# Nanobody variants against a phenylacetic acid degradation protein

The surface considered here lies on a phenylacetic acid degradation protein from Comamonadaceae. It spans several β-strands, a short stretch of helix and the neighbouring loops, and it is rich in glutamate and arginine. The binder is a nanobody (VHH) with three variable loops, CDR1, CDR2 and CDR3.

Target sequence, which may be one domain of the protein: MLDTPTPPGPGWKVRSLTGFIEHAGPLWARREDGGWAYGFAVAPQHLNPAGSAHGGALMTLMDHALSAIAWEACERSPCVTLQMDSHFVSPVRPGQFVEARAEVVERTGSLVFMRGELRTSESLVLTASALMKTLK

Starting nanobody sequence: QVQLVESGGGVVQPGRSLRLSCAASGFTFSDKPMGWYRQAPGKQRELVASIASGGSDTNYADSVKGRFTISRDNSKNTMYLQMNSLKPEDTAVYYCATRKSAYRDNDYYWGQGTQVTVSS

Every complex described is a computed model, and every outcome is predicted from such models rather than measured. Residues are numbered sequentially along each chain, without an antibody numbering scheme. Each round applies one mutation to the baseline, meaning the best design so far, and is judged against it. The first baseline is the starting nanobody, which cannot be placed on the target with confidence.

## 1. p.Asp57Thr

The CDR2 mutation p.Asp57Thr decreases predicted affinity. Neither the aspartate nor the threonine version has a reliable position on the target, so the effect of removing the negative charge cannot be traced to a contact. The starting design remains the baseline.

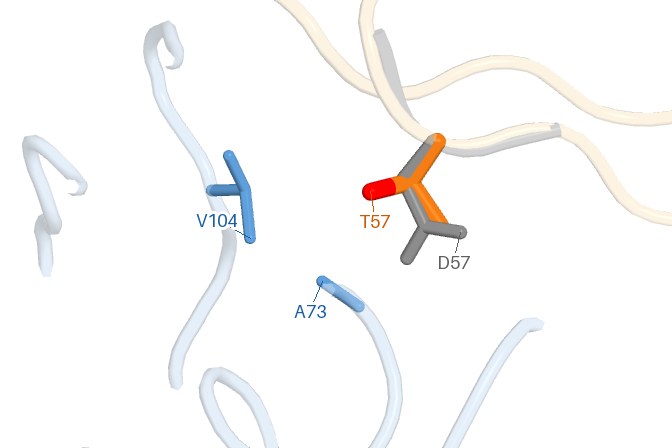
Close-up of p.Asp57Thr with the old binder laid onto the new pose, showing the old side chain in gray, the new one in orange, and target Ala73 and Val104 in blue. Throughout, dashed lines are the polar contacts of just the one model drawn; the discussion ignores those that don't recur across predictions.

## 2. p.Ala102Tyr

With p.Ala102Tyr in CDR3, the nanobody is predicted to bind more weakly. A methyl side chain gives way to a large aromatic one, but the binding geometry is uncertain before and after, and contacts offer no explanation. The binder keeps its alanine.

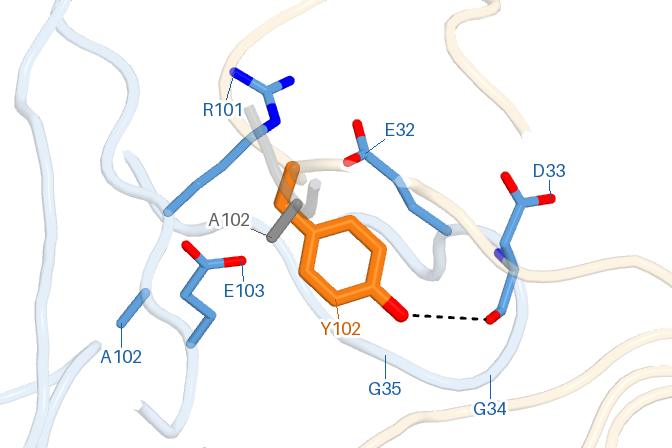
Binder mutation p.Ala102Tyr with target residues Glu32 to Gly35 and Arg101 to Glu103.

## 3. p.Ser50His

Predicted affinity decreases when p.Ser50His is introduced at the start of CDR2. Histidine needs more room than serine, although without a dependable complex for either design there is no telling whether size is the cause. The mutation is dropped.

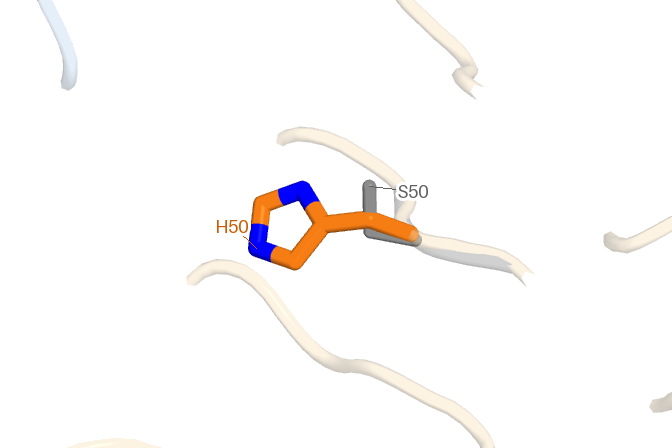
The p.Ser50His site with the old binder laid onto the new pose and no target residue near enough to be drawn.

## 4. p.Gly54Arg

The variant carrying p.Gly54Arg in CDR2 is predicted to bind more weakly than the baseline. It trades a flexible glycine for a long, positively charged residue. Its placement on the target stays unresolved, as does the reason for the decrease, and the baseline is unchanged.

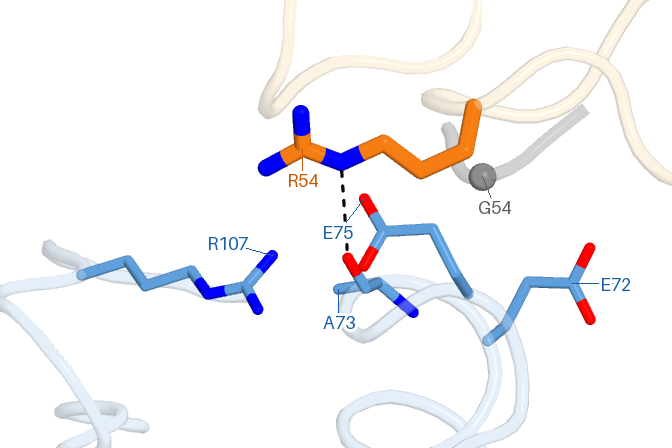
Binder mutation p.Gly54Arg with target Glu72, Ala73, Glu75 and Arg107.

## 5. p.Ser56Tyr

With p.Ser56Tyr in CDR2, the modelled interface improves. The nanobody now takes up a well-defined position, in which binder Tyr56 makes a backbone hydrogen bond to target Glu72 and lies against target Glu72, Glu75 and Arg76.

Serine has the same backbone, so the gain probably comes from the ring. Glutamate and arginine carry their charges at the ends of hydrocarbon stems, which give an aromatic side chain a surface to rest on. This variant becomes the baseline.

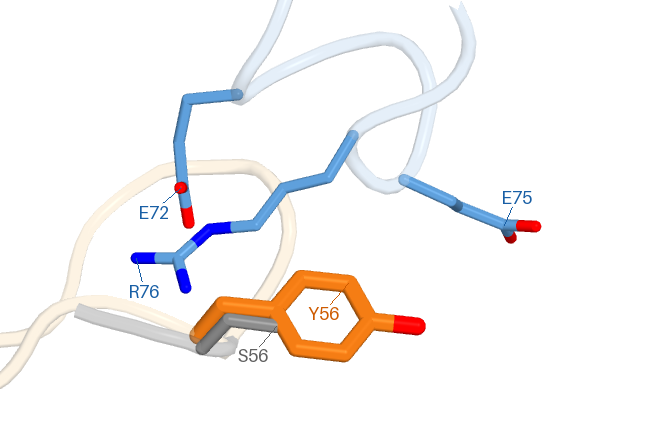
Binder mutation p.Ser56Tyr with target Glu72, Glu75 and Arg76.

## 6. p.Gly55Tyr

At the adjacent CDR2 position, p.Gly55Tyr decreases predicted affinity sharply. In the baseline, binder Gly55 forms a backbone hydrogen bond to target Glu72, whereas the variant can no longer be placed reliably. Glycine permits close approaches and backbone angles that other residues resist, so tyrosine may crowd the target or distort the turn. Gly55 is retained.

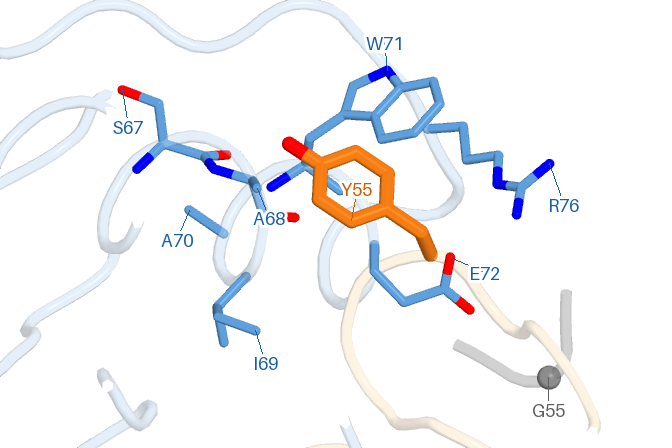
The p.Gly55Tyr variant laid onto the baseline pose, with target residues Ser67 to Glu72 and Arg76.

## 7. p.Ser30Phe

The CDR1 mutation p.Ser30Phe leaves predicted affinity about the same. Binder Ser30 only grazes target Arg107, while phenylalanine settles against it. The added contact brings no clear benefit, perhaps because it lies at the rim of the interface, and the mutation is not carried forward.

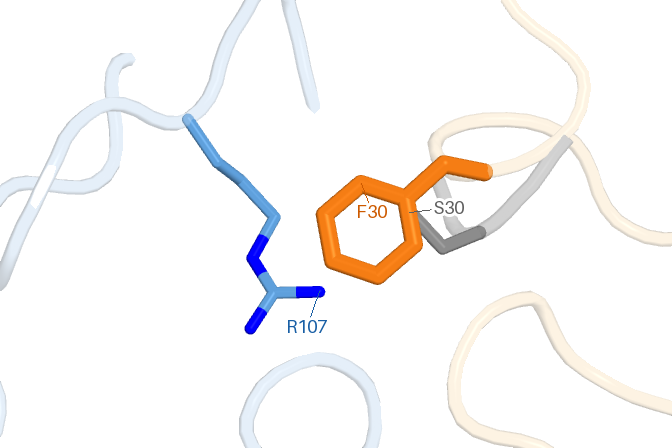
Binder mutation p.Ser30Phe beside target Arg107.

## 8. p.Asp57Thr

Applied to the baseline that now carries Tyr56, p.Asp57Thr gives a nanobody predicted to bind far more weakly. Binder Asp57 forms a salt bridge with target Arg31, both touches and hydrogen-bonds to target Trp36, and makes a backbone hydrogen bond to target Glu72. With threonine, no trustworthy binding arrangement emerges.

A neutral, β-branched side chain cannot replace a carboxylate in a salt bridge, which is a likely reason for the loss. The direction agrees with round 1, and Asp57 stays.

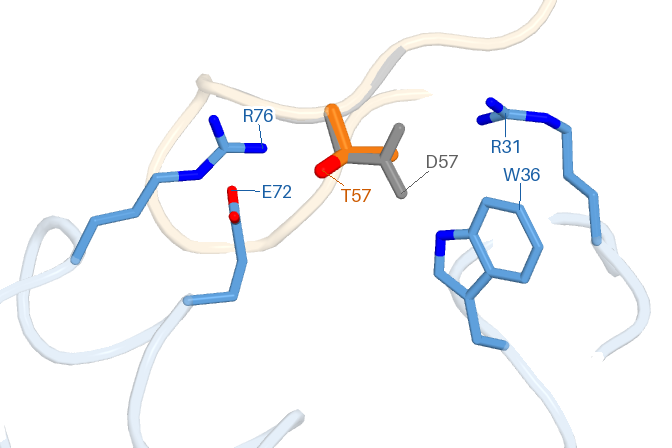
The p.Asp57Thr variant laid onto the baseline pose, with target Arg31, Trp36, Glu72 and Arg76.

## 9. p.Ser101Ala

Predicted affinity is essentially unchanged by p.Ser101Ala in CDR3. Binder Ser101 makes only marginal contact with target Glu103, and alanine has no consistent partner on the target. The hydroxyl therefore seems to contribute little. The baseline keeps serine.

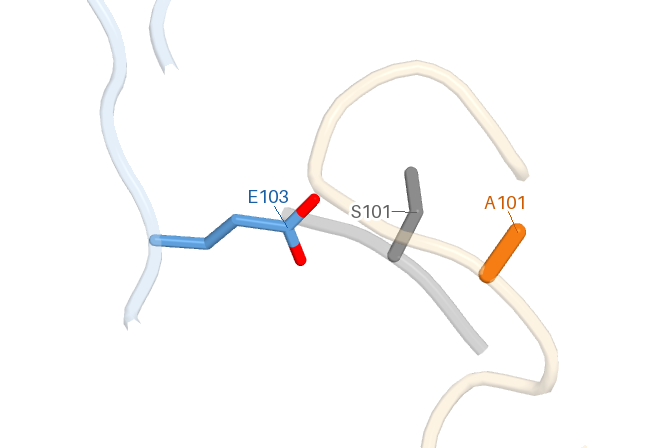
Binder mutation p.Ser101Ala with target Glu103.

## 10. p.Arg104Asp

With the CDR3 charge reversal p.Arg104Asp, the modelled interface deteriorates severely. Binder Arg104 sits near the like charges of target Arg30 and Arg101 and leans on the latter, while the aspartate variant has no well-supported position.

Those charges do not explain the result, since they should favour aspartate. Arginine's long reach or its packing may matter more than the repulsion, or aspartate may alter the shape of the loop. The mutation is discarded.

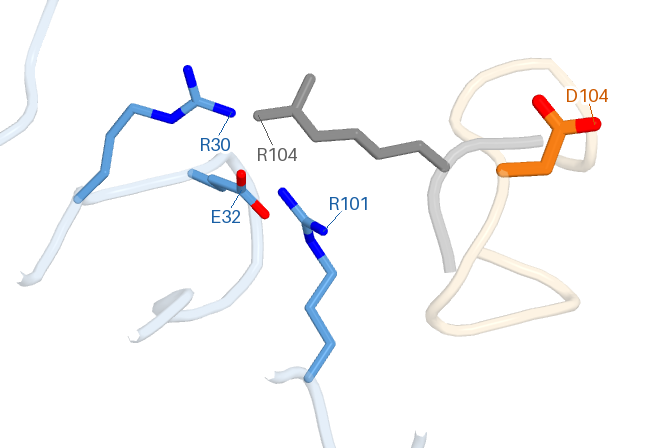
The p.Arg104Asp variant laid onto the baseline pose, with target Arg30, Glu32 and Arg101.

## 11. p.Ala52Gly

The CDR2 mutation p.Ala52Gly increases predicted affinity greatly. Binder Ala52 rests against target Glu72, whereas glycine only brushes target Gly34 and Glu72. Nearby, however, binder Gly54 gains a hydrogen bond between its own backbone and that of target Glu72.

Removing the methyl group plausibly gives the loop the room or flexibility to seat itself against the helix. On this reading, less contact at one position allows a better fit at another. The baseline now carries Gly52 and Tyr56.

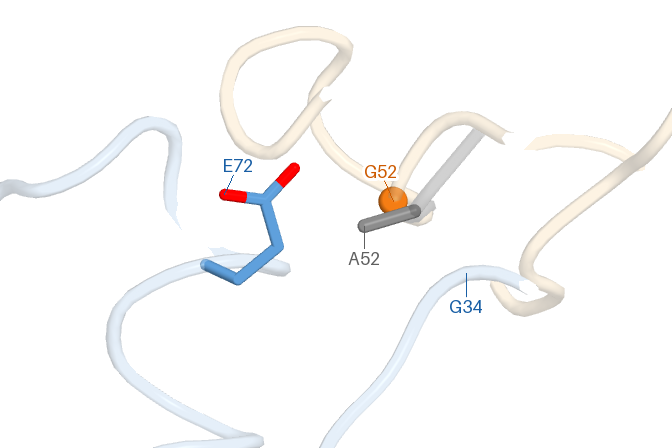
Binder mutation p.Ala52Gly with target Gly34 and Glu72.

## 12. p.Tyr103Phe

After p.Tyr103Phe in CDR3, the nanobody is predicted to bind more tightly. Binder Tyr103 lies on target Arg101, Glu103, Gly116 and Glu117 and hydrogen-bonds to the backbone of target Arg115 and Gly116. Phenylalanine gives up those bonds, keeps the packing and extends it to target Ala102 and Arg115.

A buried hydroxyl must shed its water, and its new hydrogen bonds do not always repay that cost. Without it, the ring may also fit more snugly on these strands. Phe103 joins the baseline.

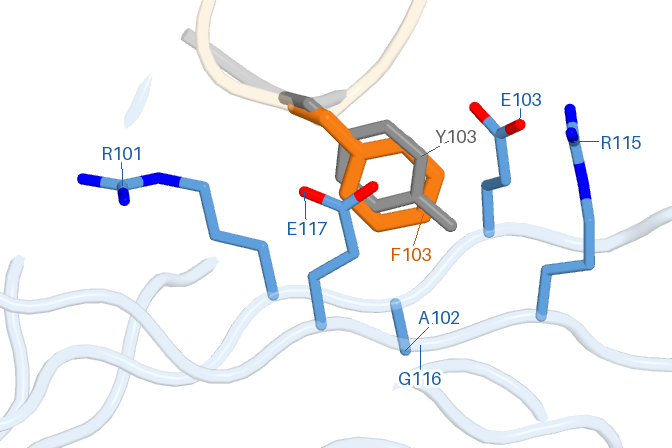
Binder mutation p.Tyr103Phe with target residues Arg101 to Glu103 and Arg115 to Glu117.

## 13. p.Tyr56Phe

In CDR2, p.Tyr56Phe makes no appreciable difference to predicted affinity. In the current background, both residues make the backbone hydrogen bond to target Glu72 and lie against target Glu75 and Arg76. This supports the inference that the ring, rather than the hydroxyl, accounts for the gain in round 5. Tyr56 stays in the baseline.

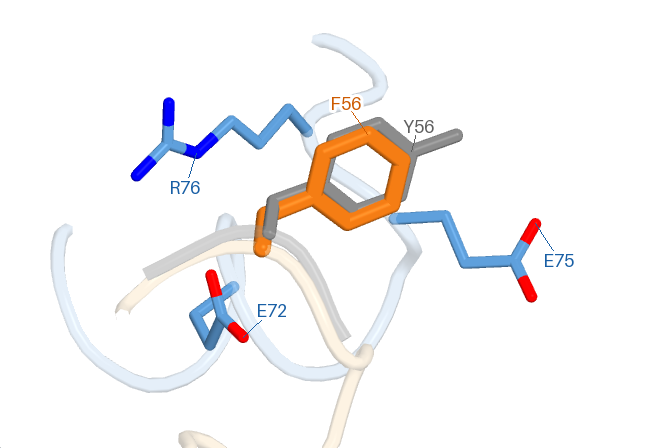
Binder mutation p.Tyr56Phe with target Glu72, Glu75 and Arg76.

## 14. p.Asp31Ile

When p.Asp31Ile is made in CDR1, the modelled interface improves. Binder Asp31 touches target Val104 and holds its negative charge close to that of target Glu106. Isoleucine removes this pairing and contacts both target Val104 and Val105.

Elsewhere, binder Ser50 loses its contact with target Asp33 and its hydrogen bond to the backbone of target Gly34. The better hydrophobic match and the relief of repulsion appear to outweigh those losses, though their shares cannot be separated. Ile31 is carried forward.

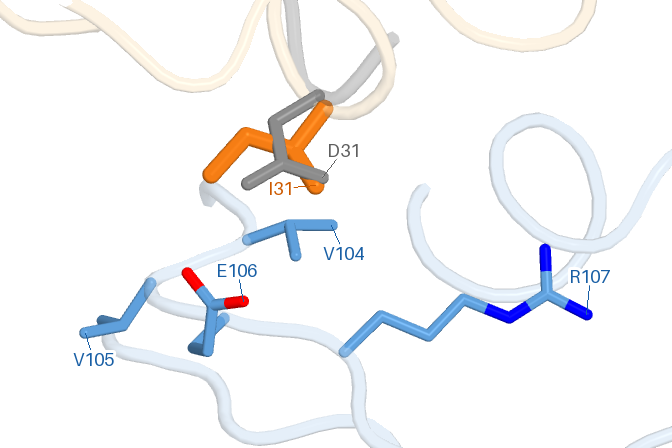
Binder mutation p.Asp31Ile with target Val104, Val105, Glu106 and Arg107.

## 15. p.Gly55Tyr

On the baseline that now includes Ile31, Gly52 and Phe103, p.Gly55Tyr causes a large decrease in predicted affinity. The backbone hydrogen bond from binder Gly55 to target Glu72 disappears, and tyrosine finds no lasting contact in its place. Binder Gly54 also loses its hydrogen bonding to target Glu72, and binder Ile31 parts from target Val105.

The spread of these losses suggests that a bulky residue here displaces the CDR2 turn and shifts the nanobody, consistent with round 6. The mutation is not kept.

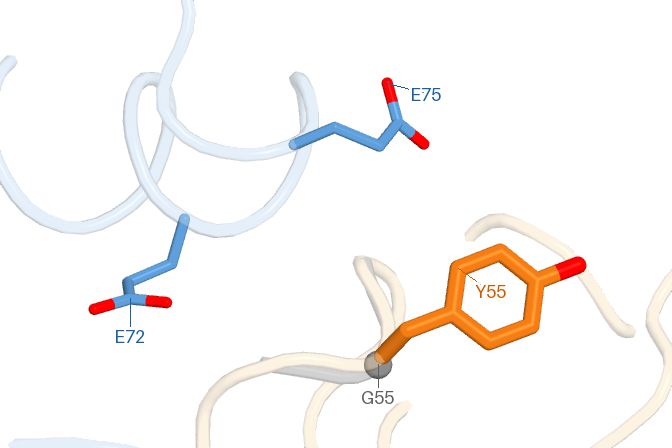
Binder mutation p.Gly55Tyr with target Glu72 and Glu75.

## The best design

The highest-ranked variant is p.Asp31Ile/p.Ala52Gly/p.Ser56Tyr/p.Tyr103Phe. It is predicted to bind far more tightly than the starting nanobody, and its interface is modelled with confidence.

Its sequence: QVQLVESGGGVVQPGRSLRLSCAASGFTFSIKPMGWYRQAPGKQRELVASIGSGGYDTNYADSVKGRFTISRDNSKNTMYLQMNSLKPEDTAVYYCATRKSAFRDNDYYWGQGTQVTVSS

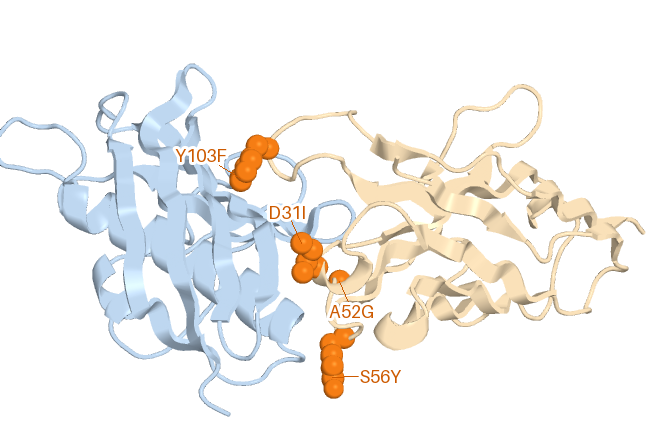
The whole final complex, with the target in pale blue, the binder in pale orange and the side chains that differ from the start as orange spheres.

## What the predictions favour on this target

The predictions favour a compact CDR2 turn in which binder residues 54 to 57 hydrogen-bond through their backbone to target Glu72. Glycine is preferred to alanine at position 52 and to tyrosine at 55. Position 56 suits an aromatic ring, either tyrosine or phenylalanine, against target Glu75 and Arg76. Position 57 suits aspartate, which engages target Arg31 and Trp36.

On the strands, the models favour nonpolar side chains despite the many charges nearby. Binder Phe103 covers target Arg101 to Glu103 and Arg115 to Glu117, and binder Ile31 meets target Val104 and Val105. Other contacts in the final model are untested by mutation: binder Tyr37 and Tyr108 hydrogen-bond to target Asp33, binder Pro33 touches target Gly34, and binder Asn59 lies against target Arg31.

The binder changes most clearly to avoid are tyrosine at 55, threonine at 57 and aspartate in place of Arg104, each of which lowers predicted affinity steeply. Histidine at 50, arginine at 54 and tyrosine at 102 are also disfavoured, although they are tested only in a design whose placement is uncertain. Phenylalanine at 30 and alanine at 101 are tolerated but bring no predicted gain.